# Recognition of a DUF222 domain by a nanobody

The surface this nanobody covers on its target, a DUF222 domain-containing protein from Pseudonocardia, is assembled from two helices, their adjoining loops and a stretch near the N-terminus. Leucine, isoleucine and alanine side chains lie there among polar residues and exposed backbone groups.

The target, possibly one domain of the protein: MSPSTNQPLLTPRHLAMLRAVAAGRGEALCGCEPDLLIDGRFCDHLATHELFHAGLIITAEPGPIGRRVAADITDIGRQALTVA

The starting nanobody: EVQLQASGGGLVQAGGSLRLSCAASGRTSSIYAIAWFRQAPGKEREFVTAIHLLVGFTSYTDSVKGRFTISRDNAKNTVYLEMNSLKPEDTAVYYCATVTVVDTSLIGRVSGYDYWGQGTQVTVSS

Structure prediction before any mutation:
């Protein structure tokens, strides 16, 4: 994937969340709209929604509603960190 | 609900250029990727290019690399496909498509997209 003329639109909050997930500090609370926890604390819901729906983070495995599973950064999420 | 409108198609000589537009309306704040697919007569719809609307990354099928460029406006409502050095084999109906939950493993697949615009015909004469 090549960053042509299109600059990223990620916020500092997005980047901080991505860095924490990449460092292994992220968990997801499973559901239709997963929540993200960093070091056991819930993150901003809108930023969480954006990162999951944009495909920058995923749950490491499926789980029933309410189960905490690891959160993983995707390949495109890692690439977004290198150009930030 | 998202609606897409593709435009800019036409008839052009081989070696020529065209610019396609894909205008999104409705709940545009909930989309994060737009892709172009094309379908020639008697063939299946095939991936051409995609752009990730949040991070700006692009991907291209091999046959168009170096000739086609995808871009977006600052508001993420319109995506452009600049097509240069056009060849007769680029003749197809071009469709734009989007999705509200991006799966990056499906970025080049029809199944990765839920919302499709009407196609625009591109015809490249030899």
């Amino acid at each position: 994937m090549s960053p042509s003329t299109n600059q990223p639109l990620l916020t500092p909050r997005h980047l901080a969340m991505l860095r924490a997930v990449a460092a292994g500090r992220g968990e997801a609370l499973c559901g239709c709209e997963p929540d993200l926890l960093i070091d056991g604390r819930f993150c901003d819901h809108l930023a969480t929604h954006e990162l999951f729906h944009a495909g920058l983070i995923i749950t490491a495995e499926p789980g029933p509603i309410g189960r905490r599973v690891a959160a993983d950064i995707t390949d495109i999420g890692r690439q977004a960190l290198t150009v930030a | 609900e998202v609606q897409l409108q593709a435009s800019g198609g036409g008839l052009v000589q081989a070696g020529g250029s065209l610019r396609l537009s894909c205008a999104a309306s409705g709940r545009t704040s909930s989309i994060y990727a737009i892709a172009w697919f094309r379908q020639a007569p008697g063939k299946e719809r095939e991936f051409v290019t995609a752009i990730h609307l949040l991070v700006g990354f692009t991907s291209y099928t091999d046959s168009v690399k170096g000739r086609f460029t995808i871009s977006r406006d600052n508001a993420k409502n319109t995506v452009y496909l600049e097509m240069n050095s056009l060849k007769p084999e680029d003749t197809a109906v071009y469709y734009c498509a989007t999705v509200t939950v991006v799966d990056t493993s499906l970025i080049g697949r029809v199944s990765g997209y839920d919302y499709w615009g009407q196609g625009t015909q591109v015809t490249v004469s030899s």

Residues are numbered sequentially along each chain, without an antibody numbering scheme. All structures and effects on binding described here come from computation, not from experiment.

At the start, the binder's CDR1 lays Y32 against one helix, CDR2 reaches across to the other helix and the N-terminal stretch, and CDR3 runs alongside target H53. Each mutant is made from the best design so far, called the baseline, and compared with it.

## T104I

Binder T104, in CDR3, rests against target I76. With isoleucine in its place, the mutant comes out level in the prediction and is not kept.

I104 touches the same residue. Elsewhere, binder R72 gains a hydrogen bond to the backbone of target T5, while CDR2 gives up some nonpolar contacts. A greasier side chain alone appears to bring no net benefit here.

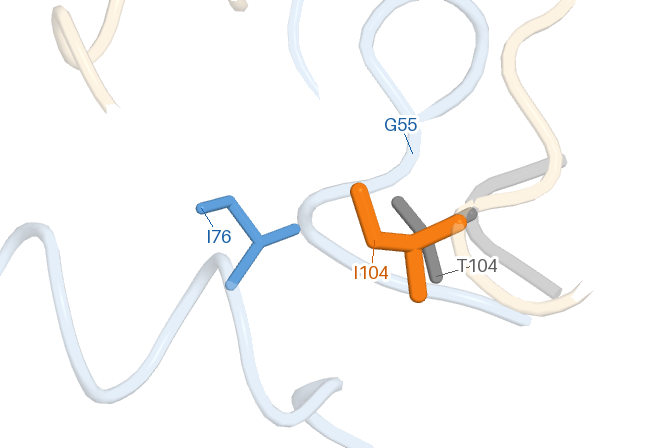
T104I beside target G55 and I76, with the old side chain gray, the new one orange and target residues blue. The close-ups each come from a single predicted structure, whose polar contacts are dashed; only those that persist from model to model count as bonds in the text.

## H52M

In CDR2, binder H52 hydrogen-bonds to the backbone of target A54 and lies against A54 and I76. The methionine mutant falls far behind in the prediction.

No reliable binding arrangement emerges, so new contacts cannot be described. Methionine offers nonpolar bulk but lacks the ring nitrogens of histidine, and losing that hydrogen bond is a plausible cause.

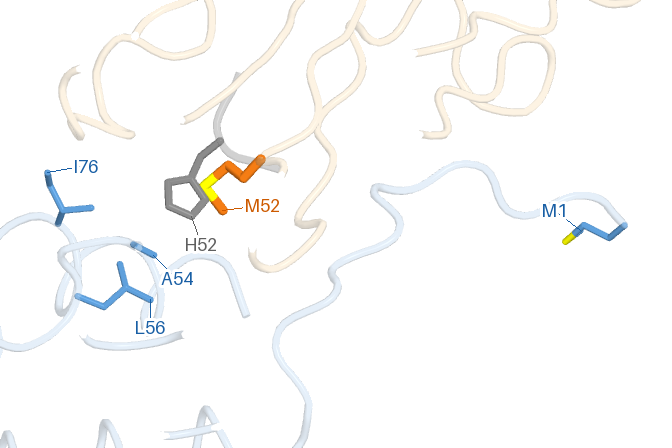
H52M with target M1, A54, L56 and I76.

## G56N

Binder G56, also in CDR2, only grazes target N6. Asparagine here comes out ahead in the prediction, and the mutant becomes the baseline.

N56 itself merely brushes target Q79, but the nanobody settles differently. Binder V102 gains contact with target G55, and binder T104 with G55 and T74. In exchange, binder Y32 leaves target E50, binder H52 stops pressing on A54, and binder L54 loses its backbone hydrogen bond with target L9. The gain may come from this reseating, perhaps because replacing glycine restricts the loop.

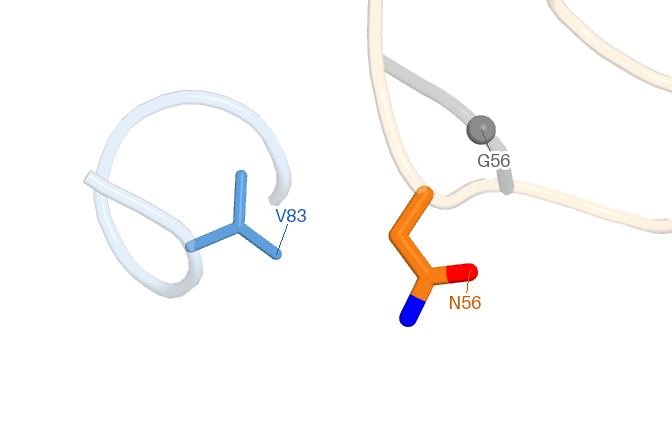
G56N near target V83, with the old binder laid onto the new pose.

## T104E

Binder T104 now touches target G55, T74 and I76. Replacing it with glutamate puts the mutant ahead in the prediction, and the replacement is carried forward.

E104 lies along target T74, D75 and I76 and hydrogen-bonds to the backbone of D75 and I76. These residues begin a helix, where backbone NH groups typically lack partners and welcome a carboxylate. That capping interaction probably outweighs repulsion from the nearby negative charge of D75.

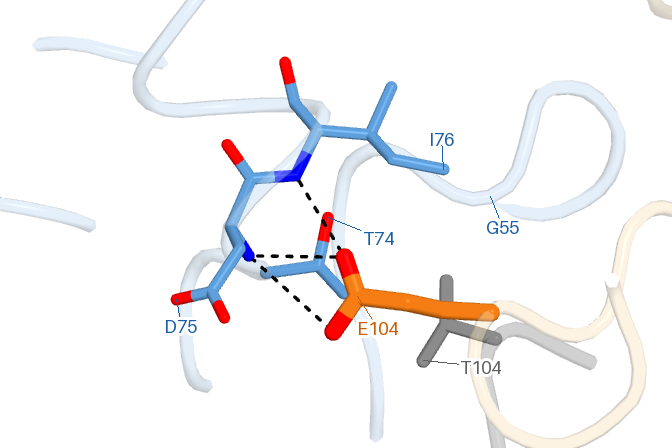
T104E with target G55, T74, D75 and I76.

## L106R

Binder L106, in CDR3, has no lasting contact with the target. Arginine leaves the prediction about where it was, and leucine stays.

R106 finds no partner either, although binder V55 picks up contact with target Q79. A charge that does not engage the target seems to count for little.

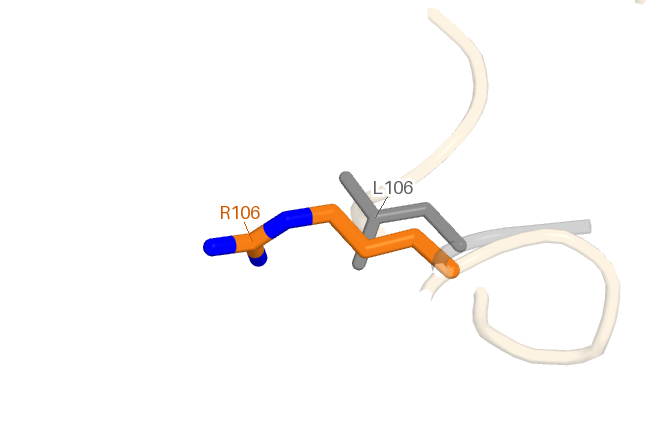
L106R, with no target residue close enough to be drawn.

## E104D

Binder E104, hydrogen-bonded to the backbone of target D75 and I76, is shortened by a methylene group to aspartate. In the prediction this mutant ends up far behind.

The complex can no longer be modelled with confidence. Charge is conserved, so reach is the likely problem: the shorter side chain may miss the backbone while still bringing a negative charge toward target D75.

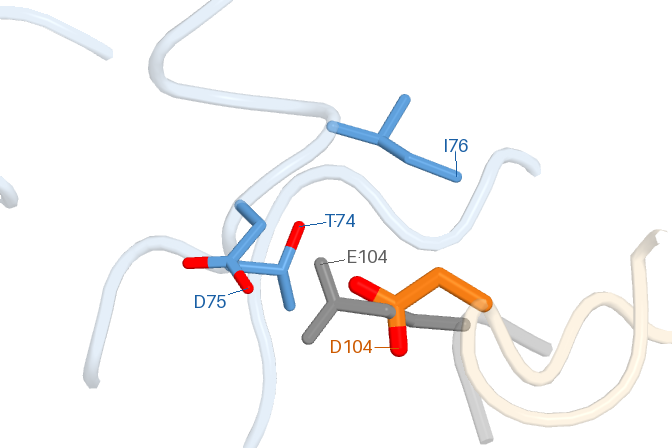
E104D with target T74, D75 and I76.

## Y32L

Binder Y32 leans on target H53 and A54. With leucine there, the mutant comes out behind in the prediction.

L32 keeps the contact with A54 but loses H53, and the nanobody moves on the surface. The broad, flat tyrosine ring probably covers this face of the helix better than a smaller, branched side chain can.

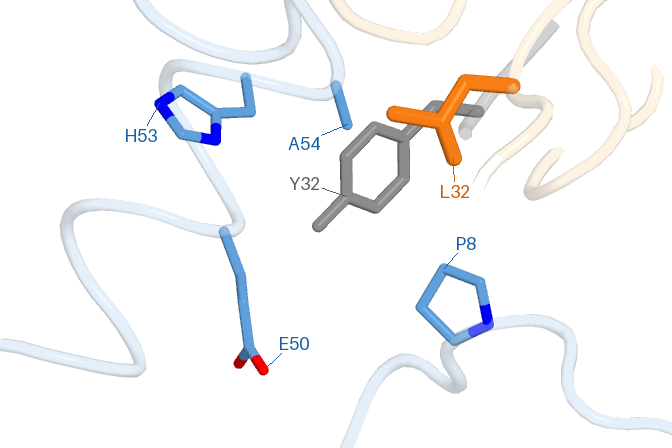
Y32L with target P8, E50, H53 and A54.

## N56Q

Binder N56 makes only glancing contact with target Q79. Lengthening it to glutamine neither advances nor sets back the prediction, so asparagine is retained.

Q56 skims target Q7, Q79 and V83 without settling against any of them. That either amide serves fits the idea that position 56 shapes the loop more than it grips the target.

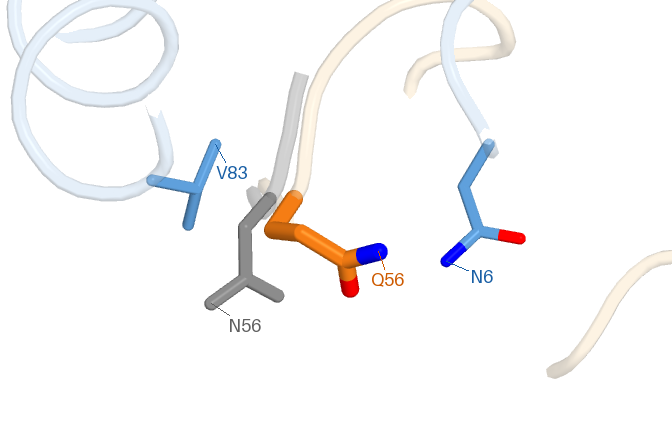
N56Q with target N6 and V83.

## V55Y

Binder V55 sits against target L56 and A80, in a nonpolar patch. The prediction places the tyrosine mutant far behind the baseline.

It yields no trustworthy model of the complex. A recess that suits valine is probably too tight for a phenol ring, which could hold the rest of CDR2 away from the surface.

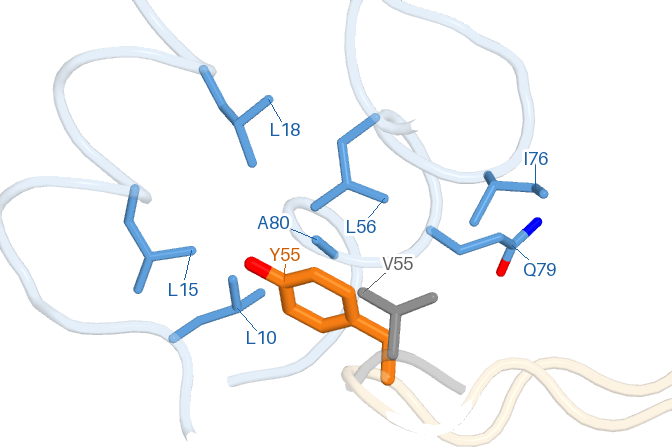
V55Y laid onto the earlier design's pose, among target L10, L15, L18, L56, I76, Q79 and A80.

## E104N

Asparagine, a short neutral amide, replaces binder E104 and its carboxylate at the backbone of target D75 and I76. This mutant comes out far behind in the prediction.

N104 still touches T74 and I76, but the hydrogen bonds are gone and the binder sits differently. Relieving the repulsion from D75 evidently does not compensate. Like aspartate, asparagine may be too short to cap the helix.

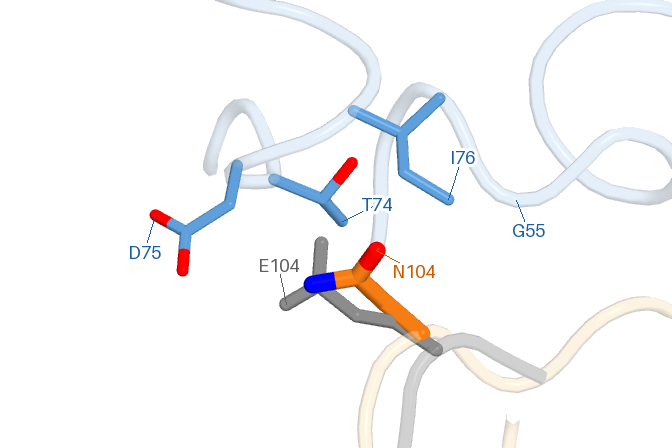
E104N with target G55, T74, D75 and I76.

## H52Y

Binder H52 hydrogen-bonds to the backbone of target A54 and contacts I76. Exchanging its ring for that of tyrosine leaves the mutant far behind in the prediction.

No dependable placement of the nanobody is found. Tyrosine can donate a hydrogen bond, but from much farther out on a larger ring. Taken with the methionine mutant, this suggests that the site needs a compact donor at the right distance.

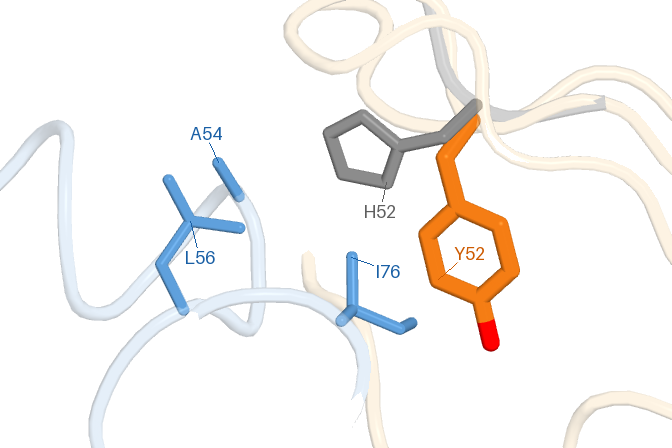
H52Y laid onto the earlier design's pose, with target A54, L56 and I76.

## S29T

Binder S29, in CDR1, makes no consistent contact with the target. The threonine mutant draws even with the baseline in the prediction and is set aside.

T29 also stays out of the interface, so its extra methyl group presumably has nothing to act on.

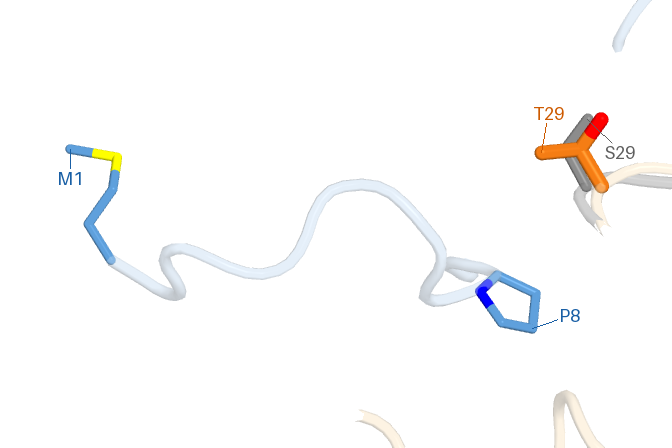
S29T with target M1 and P8.

## V99P/T100R/S105N

All of these replacements lie in CDR3. Binder V99 and S105 do not engage the target, and T100 by now only brushes target H53. Together the replacements come out ahead in the prediction, and all enter the baseline.

The backbone of R100 hydrogen-bonds to H53, restoring an interaction that T100 made in the starting design. P99 and N105 form no stable contacts. Proline may stiffen the loop in a useful shape, but no mutant separates these replacements, so the credit belongs to the set.

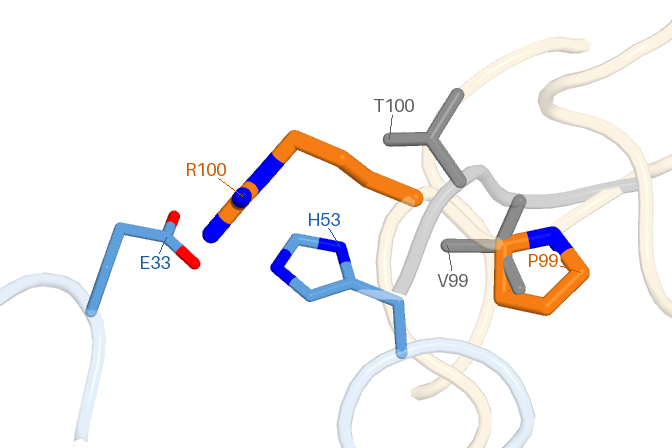
T100R and V99P with target E33 and H53.

## T28N/N56Q/E104N

Binder T28 is clear of the target, N56 grazes target Q79, and E104 bonds to the backbone of target D75 and I76. The combined mutant lands behind in the prediction.

N28 remains clear and Q56 still only grazes Q79. N104 touches T74 and I76 but hydrogen-bonds to the backbone of target G55 instead. Since N56Q alone was neutral and E104N alone was costly, losing the glutamate is the likeliest cause. The contacts do not establish whether the bond to G55 is why this setback is milder.

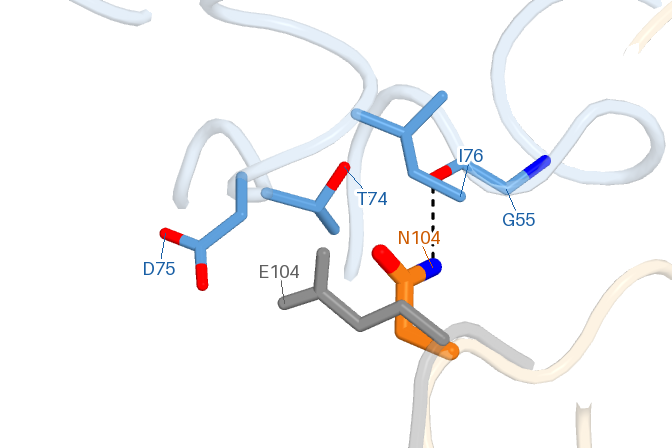
E104N in the combined mutant, with target G55, T74, D75 and I76.

## S29Q/F57P/E104A

Binder S29 has no regular partner, binder F57 rests on target I76, and E104 spans target T74, D75 and I76. With all three replaced, the mutant trails far behind in the prediction.

Q29 reaches target N6, P57 touches Q79 in place of I76, and A104 keeps only the contact with I76. The helix cap and an aromatic contact vanish together, and proline may also distort CDR2, so the loss cannot be assigned to one replacement.

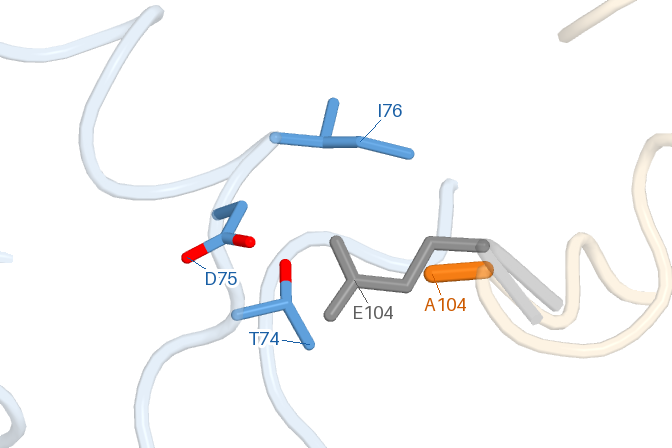
E104A with target T74, D75 and I76.

## Y32I

Isoleucine replaces binder Y32, whose ring lies against target H53 and A54. The prediction puts this mutant behind.

I32 touches both residues, while binder L54 loses contact with target L9. Because leucine also fell behind here, merely reaching the helix seems insufficient. The size and flatness of tyrosine may help seat the neighboring loop.

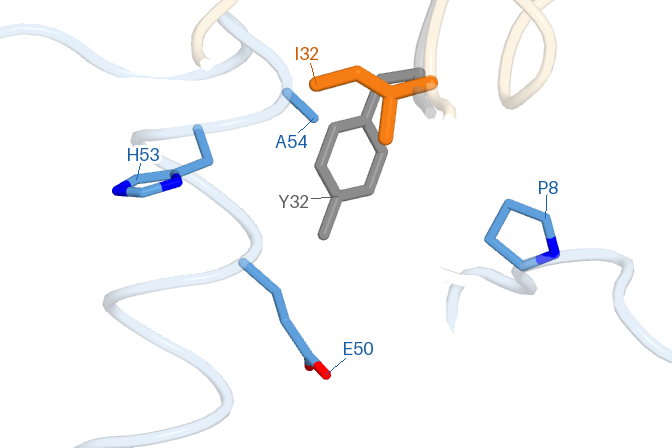
Y32I with target P8, E50, H53 and A54.

## T28S

Binder T28, in CDR1, has no persistent contact with the target. Trimming it to serine gives a tie in the prediction, and the baseline stands.

S28 forms a backbone-to-backbone hydrogen bond with target M1. A chain terminus is often mobile, which may be why this bond adds nothing appreciable.

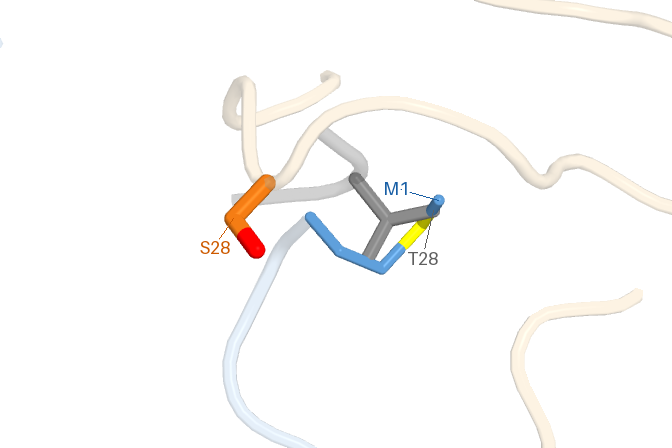
T28S near target M1, with the old binder laid onto the new pose.

## The final design

The best design carries G56N/V99P/T100R/T104E/S105N. It comes out far ahead of the starting nanobody in the prediction, and its interface is modelled with confidence.

Its sequence: EVQLQASGGGLVQAGGSLRLSCAASGRTSSIYAIAWFRQAPGKEREFVTAIHLLVNFTSYTDSVKGRFTISRDNAKNTVYLEMNSLKPEDTAVYYCATPRVVDENLIGRVSGYDYWGQGTQVTVSS

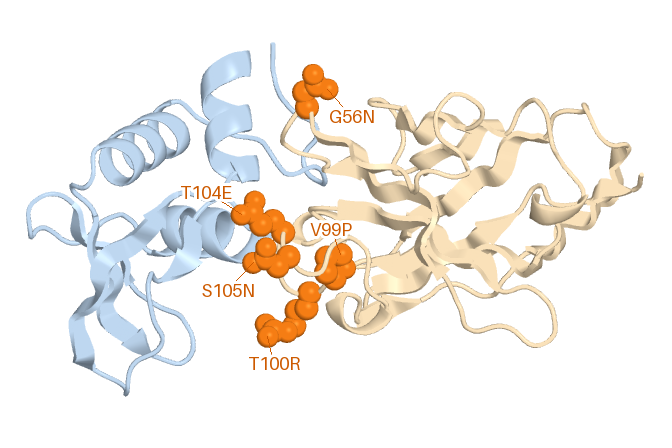
The whole final complex, with the target pale blue, the binder pale orange and side chains that differ from the start as orange spheres.

## What this target wants from a binder

The predictions favor a binder that satisfies the target's exposed backbone with side chains of the right length. Glutamate at binder position 104 reaches the helix start at target D75 and I76, despite the neighboring negative charge. Histidine at binder position 52 bonds to the backbone of target A54. In CDR3, the backbones of binder R100 and V102 bond to target H53, with binder V101 lying against it.

Around these bonds, the predictions favor closely fitted nonpolar contacts: tyrosine at binder position 32 over target H53 and A54, and a small side chain such as valine at binder position 55 against target L56 and A80. Binder L54 covers target P8, L9 and L10, and binder F57 covers I76, though neither was replaced on its own. At binder position 56 an amide is preferred to glycine, and V99P/T100R/S105N is supported as a set.

The replacements to avoid, by these predictions, are aspartate or asparagine at binder position 104, methionine or tyrosine at 52, tyrosine at 55, and leucine or isoleucine at 32. The single replacements tried at peripheral positions 28, 29 and 106 make little predicted difference.